Biochemist: The target is a bacterial DUF2442 domain-containing protein.

Target sequence: MYKIIDVKAADDYKLIVTFENGVIKEYDIKQKLNEWPFELLKNKAYFRAVKVDVGGYGISWNSDIDLSEYELWNNGKSISLA

Starting minibinder: PSELEKFRAKLDELKKELAGDPEFVENVNSVLKDAEQMVANGINADSFMKKQMKRILERFYHIKSQ

Predicted starting complex, target first:
Amino acid sequence: MYKIIDVKAADDYKLIVTFENGVIKEYDIKQKLNEWPFELLKNKAYFRAVKVDVGGYGISWNSDIDLSEYELWNNGKSISLA
Amino acid sequence: PSELEKFRAKLDELKKELAGDPEFVENVNSVLKDAEQMVANGINADSFMKKQMKRILERFYHIKSQ
């Protein structure tokens, strides 16, 4: 499993996650928005404030709202950016 | 035992159970190394270790369920 080096919030509650091996995954968070603690991300300004965790082991919005690199890798869809 | 020693002991246990999964073993070893470096540098690693234990356990049980 590769560490995360970048994350960007995109439209329609999509996350664009770049791994250290160059793979780019698109992760759709909409399925989680009806569950605590992810409900808070319905606020788009808050959703956009996502950052890569120390060491690249995941991404976080706060101490309670995070996704692991394993989750993003397994459930993200590989994409190519132009 | 220190929090780091408890963390190491638990992760070593999980590595033994999934020794045949090299990506899992590599993930655990990377996390242990970073936690050890934080402690060696005088950085409080407690929140890092708690978050990583949650993630490692989630991965562990996911792999076991396959």

Structural biologist: All structures and binding effects here are computed, and would take experiments to confirm.

Biochemist: What happens with binder edits E23M in helix 2 and R55D in helix 3?

Structural biologist: Predicted binding is greatly reduced. Binder R55 originally forms salt bridges with target D53 and D66, while E23 only grazes target M1. An aspartate facing those acids probably repels them, but the mutant has no reliable pose, and the edits aren't separated.

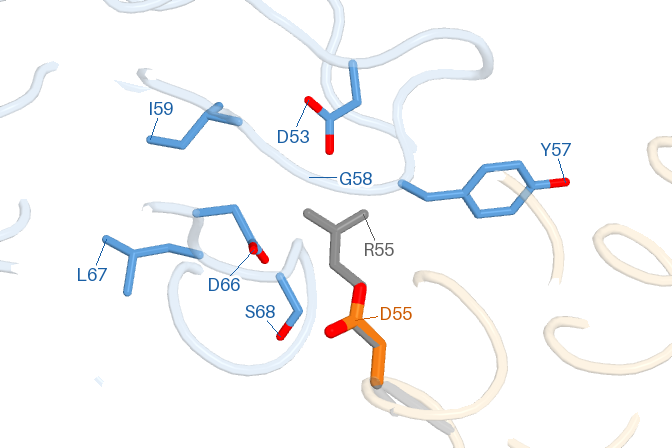
R55D overlaid on the earlier pose, with the old side chain gray, the new one orange, and target residues including D53 and D66 blue. Dashes in these pictures mark polar contacts in a single prediction; only those that persist from model to model count as bonds in the text.

Biochemist: What about V31F in helix 2 with Q52I in helix 3?

Structural biologist: That mutant comes out far behind the starting design in the prediction. Both original residues lie against target Y57, and afterward the binder has no clear placement. A bulky ring and a branched side chain may fit poorly around that tyrosine.

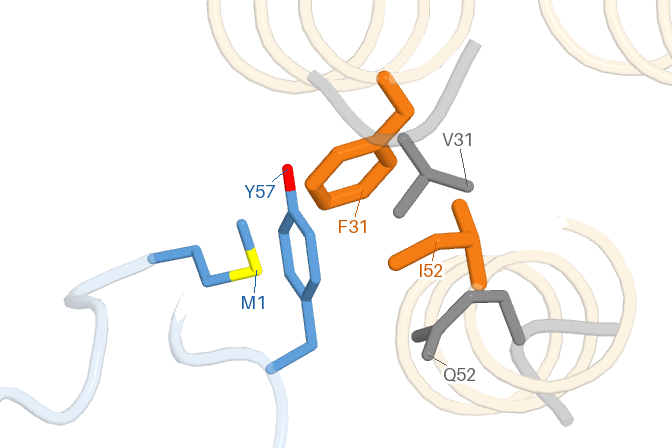
V31F and Q52I beside target M1 and Y57.

Biochemist: And S30E in helix 2 with Q52M?

Structural biologist: Computed binding drops sharply. Binder S30 hydrogen-bonds to target Y57 and, like Q52, rests against it. Glutamate may be too long and charged for the serine's place, though no dependable complex emerges to show it.

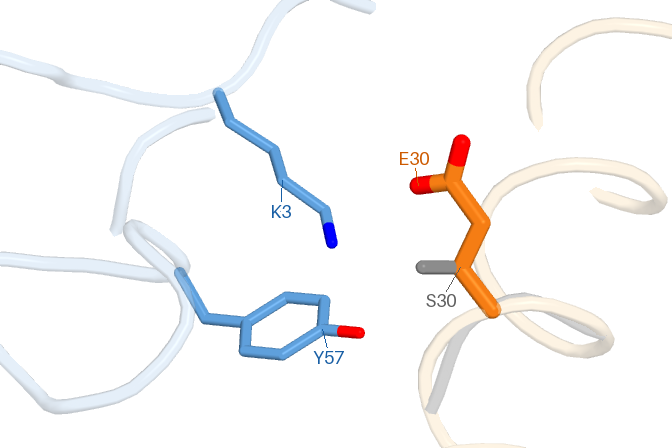
S30E superimposed on the earlier pose, with target K3 and Y57.

Biochemist: Suppose S30E comes with E3I in helix 1 and N27L in helix 2?

Structural biologist: The modelled interaction gets much weaker, and the pose is uncertain. Binder E3 has no lasting target contact, and N27 only brushes target Y57. Losing serine's hydrogen bonds is a suspect shared with the previous mutant, although neither isolates it.

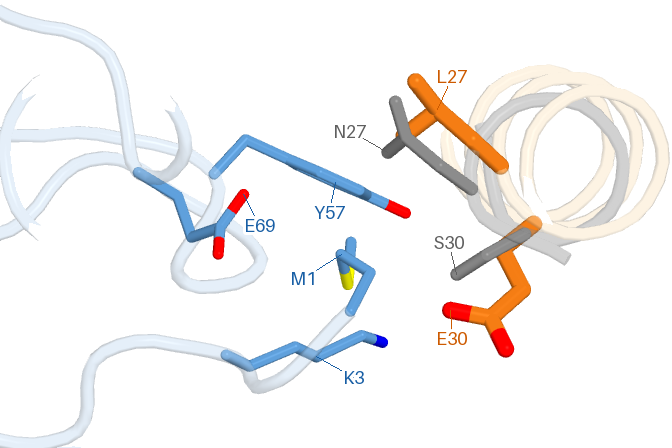
S30E and N27L near target M1, K3, Y57 and E69.

Biochemist: How about D21N in a loop, N27Y, and E58R in helix 3?

Structural biologist: Predicted binding is improved, and this becomes the incumbent. Binder Y27 now lies against target M1 and Y57, plausibly because its ring covers more surface than asparagine. Elsewhere, binder F48 gains contact with target V54, and K51 gains a salt bridge to target D53. Positions 21 and 58 make no steady contact before or after, but credit belongs to the combination.

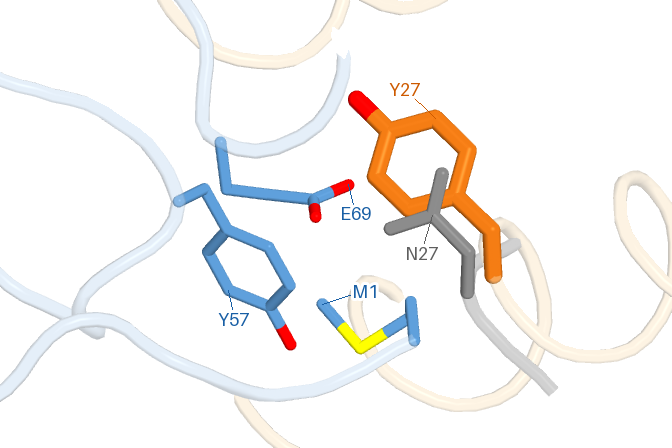
N27Y with target M1, Y57 and E69.

Biochemist: What do the loop edit A19P and S47D in helix 3 do on that background?

Structural biologist: Computed binding goes up, so both carry forward. Neither position holds a contact with the target in either design, so contacts don't explain the gain. Proline might stiffen the loop, but that is conjecture.

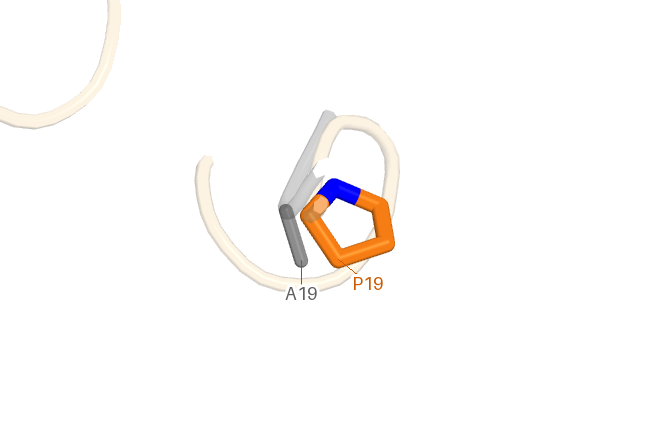
A19P, with no target residue near enough to draw.

Biochemist: How does S30A fare with K51E and R55A in helix 3?

Structural biologist: The mutant is a much poorer predicted binder, with no trustworthy pose. In the incumbent, binder S30 hydrogen-bonds to target Y57, K51 bonds to target D53 and S60, and R55 pairs with target D53 and D66. Removing both positive charges and adding an acid probably suits this acidic patch badly.

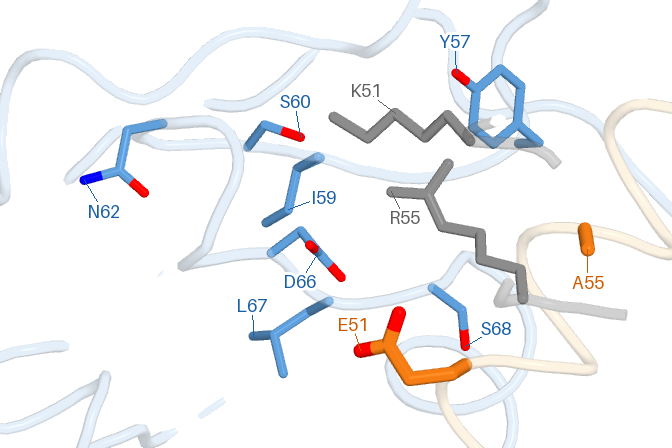
R55A and K51E near target Y57, S60, D66 and S68.

Biochemist: And Y27I with V31L?

Structural biologist: This falls far behind the incumbent in the prediction. Binder I27 still touches target M1 and Y57. L31 also meets that tyrosine, but the backbone hydrogen bond seen with valine disappears, and binder F48 loses target V54. Leucine may nudge the helices out of position, though either edit could contribute.

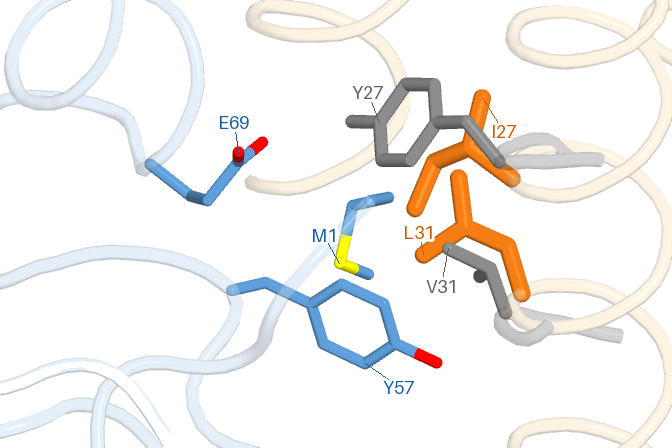
Y27I and V31L alongside target M1, Y57 and E69.

Biochemist: What follows from V31D, K51H and R58H?

Structural biologist: Computed binding goes down steeply, leaving no convincing pose. Aspartate puts a charge where valine meets the ring of target Y57. Histidine, shorter than lysine and mostly neutral, is unlikely to preserve binder K51's salt bridge to target D53. Binder R58 has only a glancing contact with target D66 to lose.

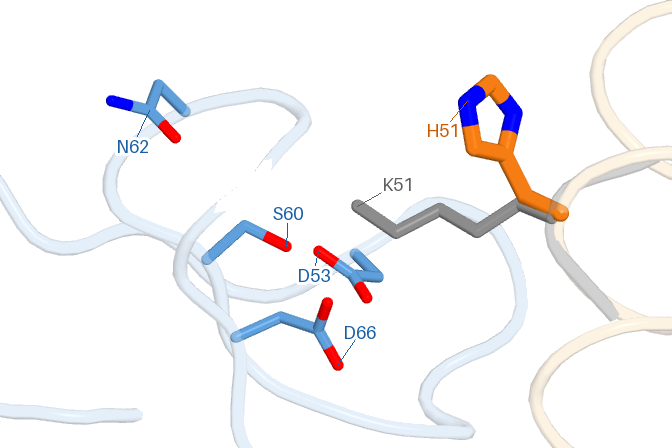
K51H placed on the earlier pose, with target D53, S60, N62 and D66.

Biochemist: What about Q52D, R55I and H62F, all in helix 3?

Structural biologist: Predicted binding is heavily reduced. Beforehand, binder Q52 rests on target Y57, R55 bridges target D53 and D66, and H62 leans on target Y70. Adding an acid while removing a base could be costly near this acidic surface, but the mutant's placement is unresolved and no single edit can be blamed.

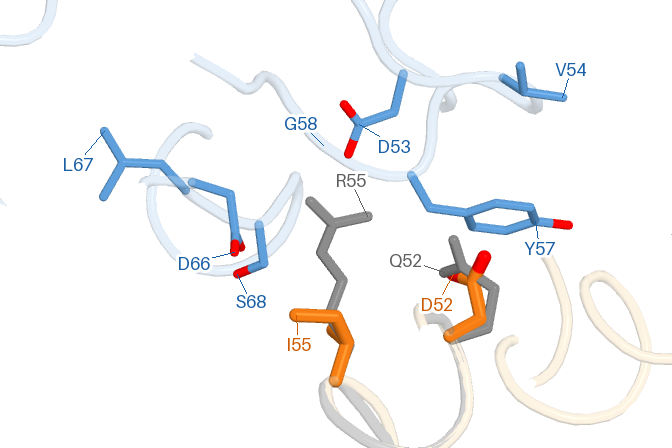
R55I and Q52D overlaid on the earlier pose, near target D53, Y57 and D66.

Biochemist: And E26F with Y27W, in helix 2?

Structural biologist: The modelled interaction becomes far weaker. Binder F26 settles against target M1, which glutamate only skims. W27 keeps target M1 but leaves Y57 for target S68, E69 and Y70. New hydrogen bonds appear, yet binder S30 loses its hold on target Y57 entirely. The binder seems to shift, and its new contacts apparently don't make up for the old ones.

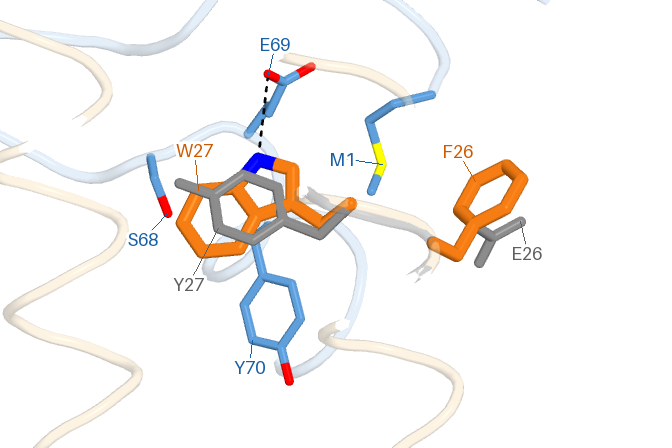
Y27W and E26F with target M1, S68, E69 and Y70, the old binder superimposed on the new pose.

Biochemist: How do Y27F and R55M compare?

Structural biologist: Predicted binding is essentially unchanged, so the incumbent stays. Binder F27 keeps target Y57 but loses M1. M55 gives up arginine's salt bridges and rests on target S68, suggesting those bridges are less important than they look.

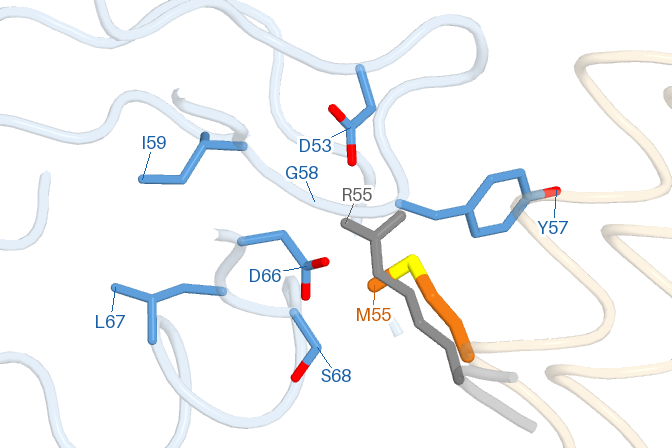
R55M among target D53, Y57, D66 and S68.

Biochemist: And Y27L with R55Q?

Structural biologist: It comes out about level in the prediction and isn't kept. Binder L27 retains target Y57, while Q55 replaces the salt bridges with a hydrogen bond to target D66. Binder E26 gains contact with target M1, and K54 bonds to the backbone of target S63, perhaps compensating.

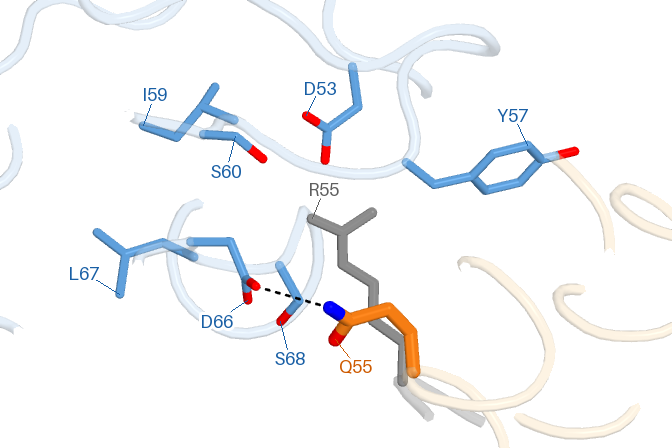
R55Q near target D53, S60, D66 and S68.

Biochemist: What does Q52V with R55K do?

Structural biologist: It makes a far poorer predicted binder, without a settled pose. Lysine keeps the charge that arginine offers target D53 and D66, and even neutral residues can be tolerated there. Suspicion therefore falls on Q52V: valine is shorter, less favorable in helices, and may not reproduce glutamine's fit against target Y57.

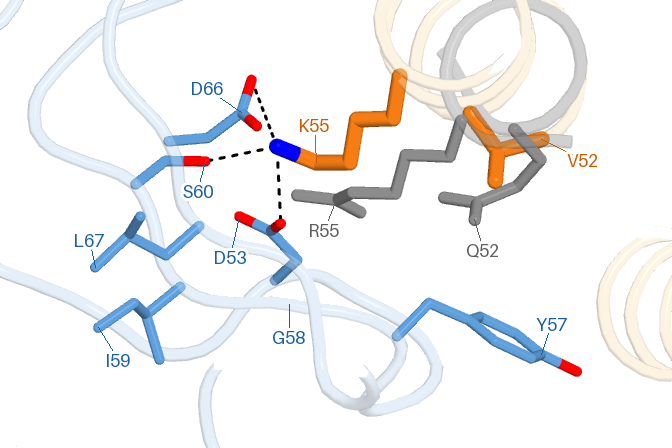
R55K and Q52V with target D53, Y57 and D66.

Biochemist: What about N29D in helix 2 with R55I?

Structural biologist: This mutant comes out ahead in the prediction and becomes the incumbent. Binder position 29 has no steady contact either way. I55 loses the salt bridges and only grazes target D53, D66 and S68, while binder K54 gains a hydrogen bond to the backbone of target S63. These contacts don't clearly explain the gain, but they accompany an edit also present with Q52D and H62F, so R55I alone probably doesn't account for that earlier drop.

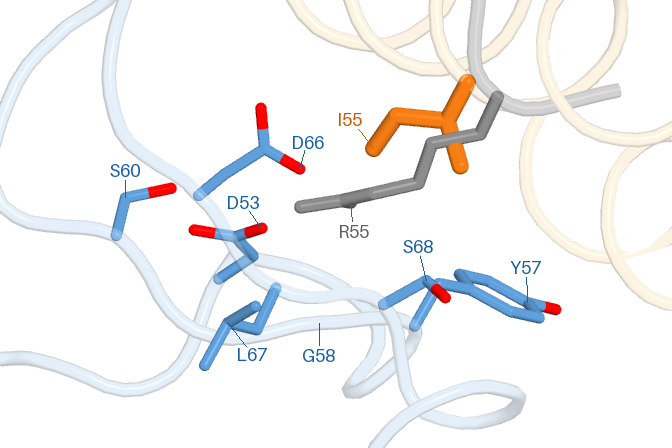
R55I beside target D53, D66 and S68.

Biochemist: And V31A with K51H?

Structural biologist: Computed binding falls a long way, and the binder can't be placed reliably. Alanine offers target Y57 less surface than valine, and histidine probably forfeits lysine's bonds to target D53 and S60. Either could matter.

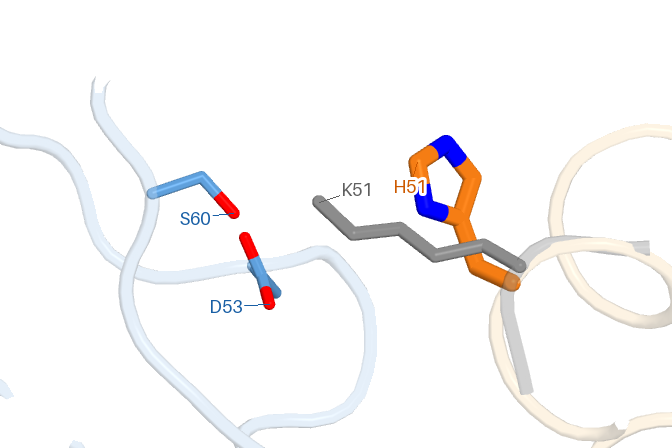
K51H superimposed on the earlier pose, with target D53 and S60.

Biochemist: How about E26R and D34E, in helix 2?

Structural biologist: The modelled interaction weakens greatly, with no well-defined pose. In the incumbent, binder E26 hydrogen-bonds to the backbone of target M1, while D34 forms a salt bridge with target K3 and a hydrogen bond with target Y57. Reversing the charge at 26 or lengthening the acid at 34 could upset that arrangement.

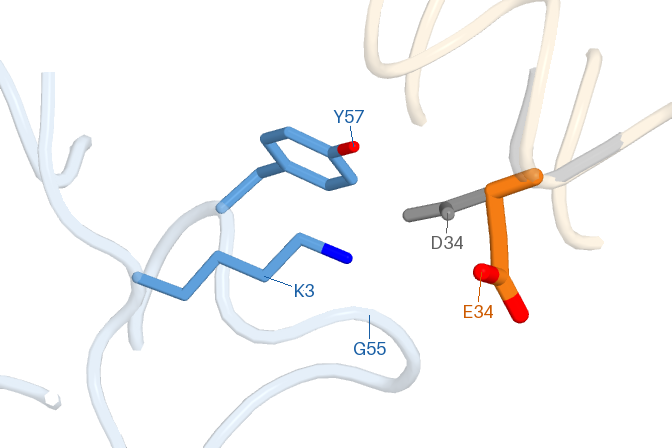
D34E overlaid on the earlier pose, with target K3, G55 and Y57.

Biochemist: Which design is best overall?

Structural biologist: The one carrying A19P, D21N, N27Y, N29D, S47D, R55I and E58R. Its predicted binding is far better than the start's, and its interface is modelled with confidence.

Final sequence: PSELEKFRAKLDELKKELPGNPEFVEYVDSVLKDAEQMVANGINADDFMKKQMKIILRRFYHIKSQ

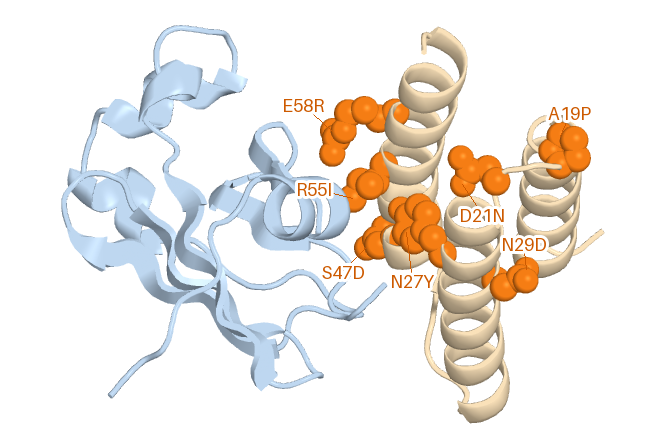
The final complex, with the target pale blue, the binder pale orange, and side chains changed from the start as orange spheres.

Biochemist: So what does this target want from a binder?

Structural biologist: The predictions favor a close fit around target Y57: a small hydrogen-bonding serine at binder position 30, valine at 31, a short acid at 34 that also reaches target K3, phenylalanine at 48 and glutamine at 52. Tyrosine at 27 also covers target M1, whose backbone bonds to binder E26. Phenylalanine or leucine at 27 is tolerated in the combinations tried.

Along helix 3, they favor long, positive side chains facing target acids: binder K51 with target D53, R58 with target D66, and R59 with target E69 and the adjacent Y70. Position 55 can do without its charge, accepting isoleucine, methionine or glutamine.

They disfavor mutants with acids at 51 or 55, the bulky F26 and W27 pair, or replacements at 30, 31, 34 or 52. Because every edit comes with others, these preferences are inferences, and the most consistent is to preserve the fit around target Y57.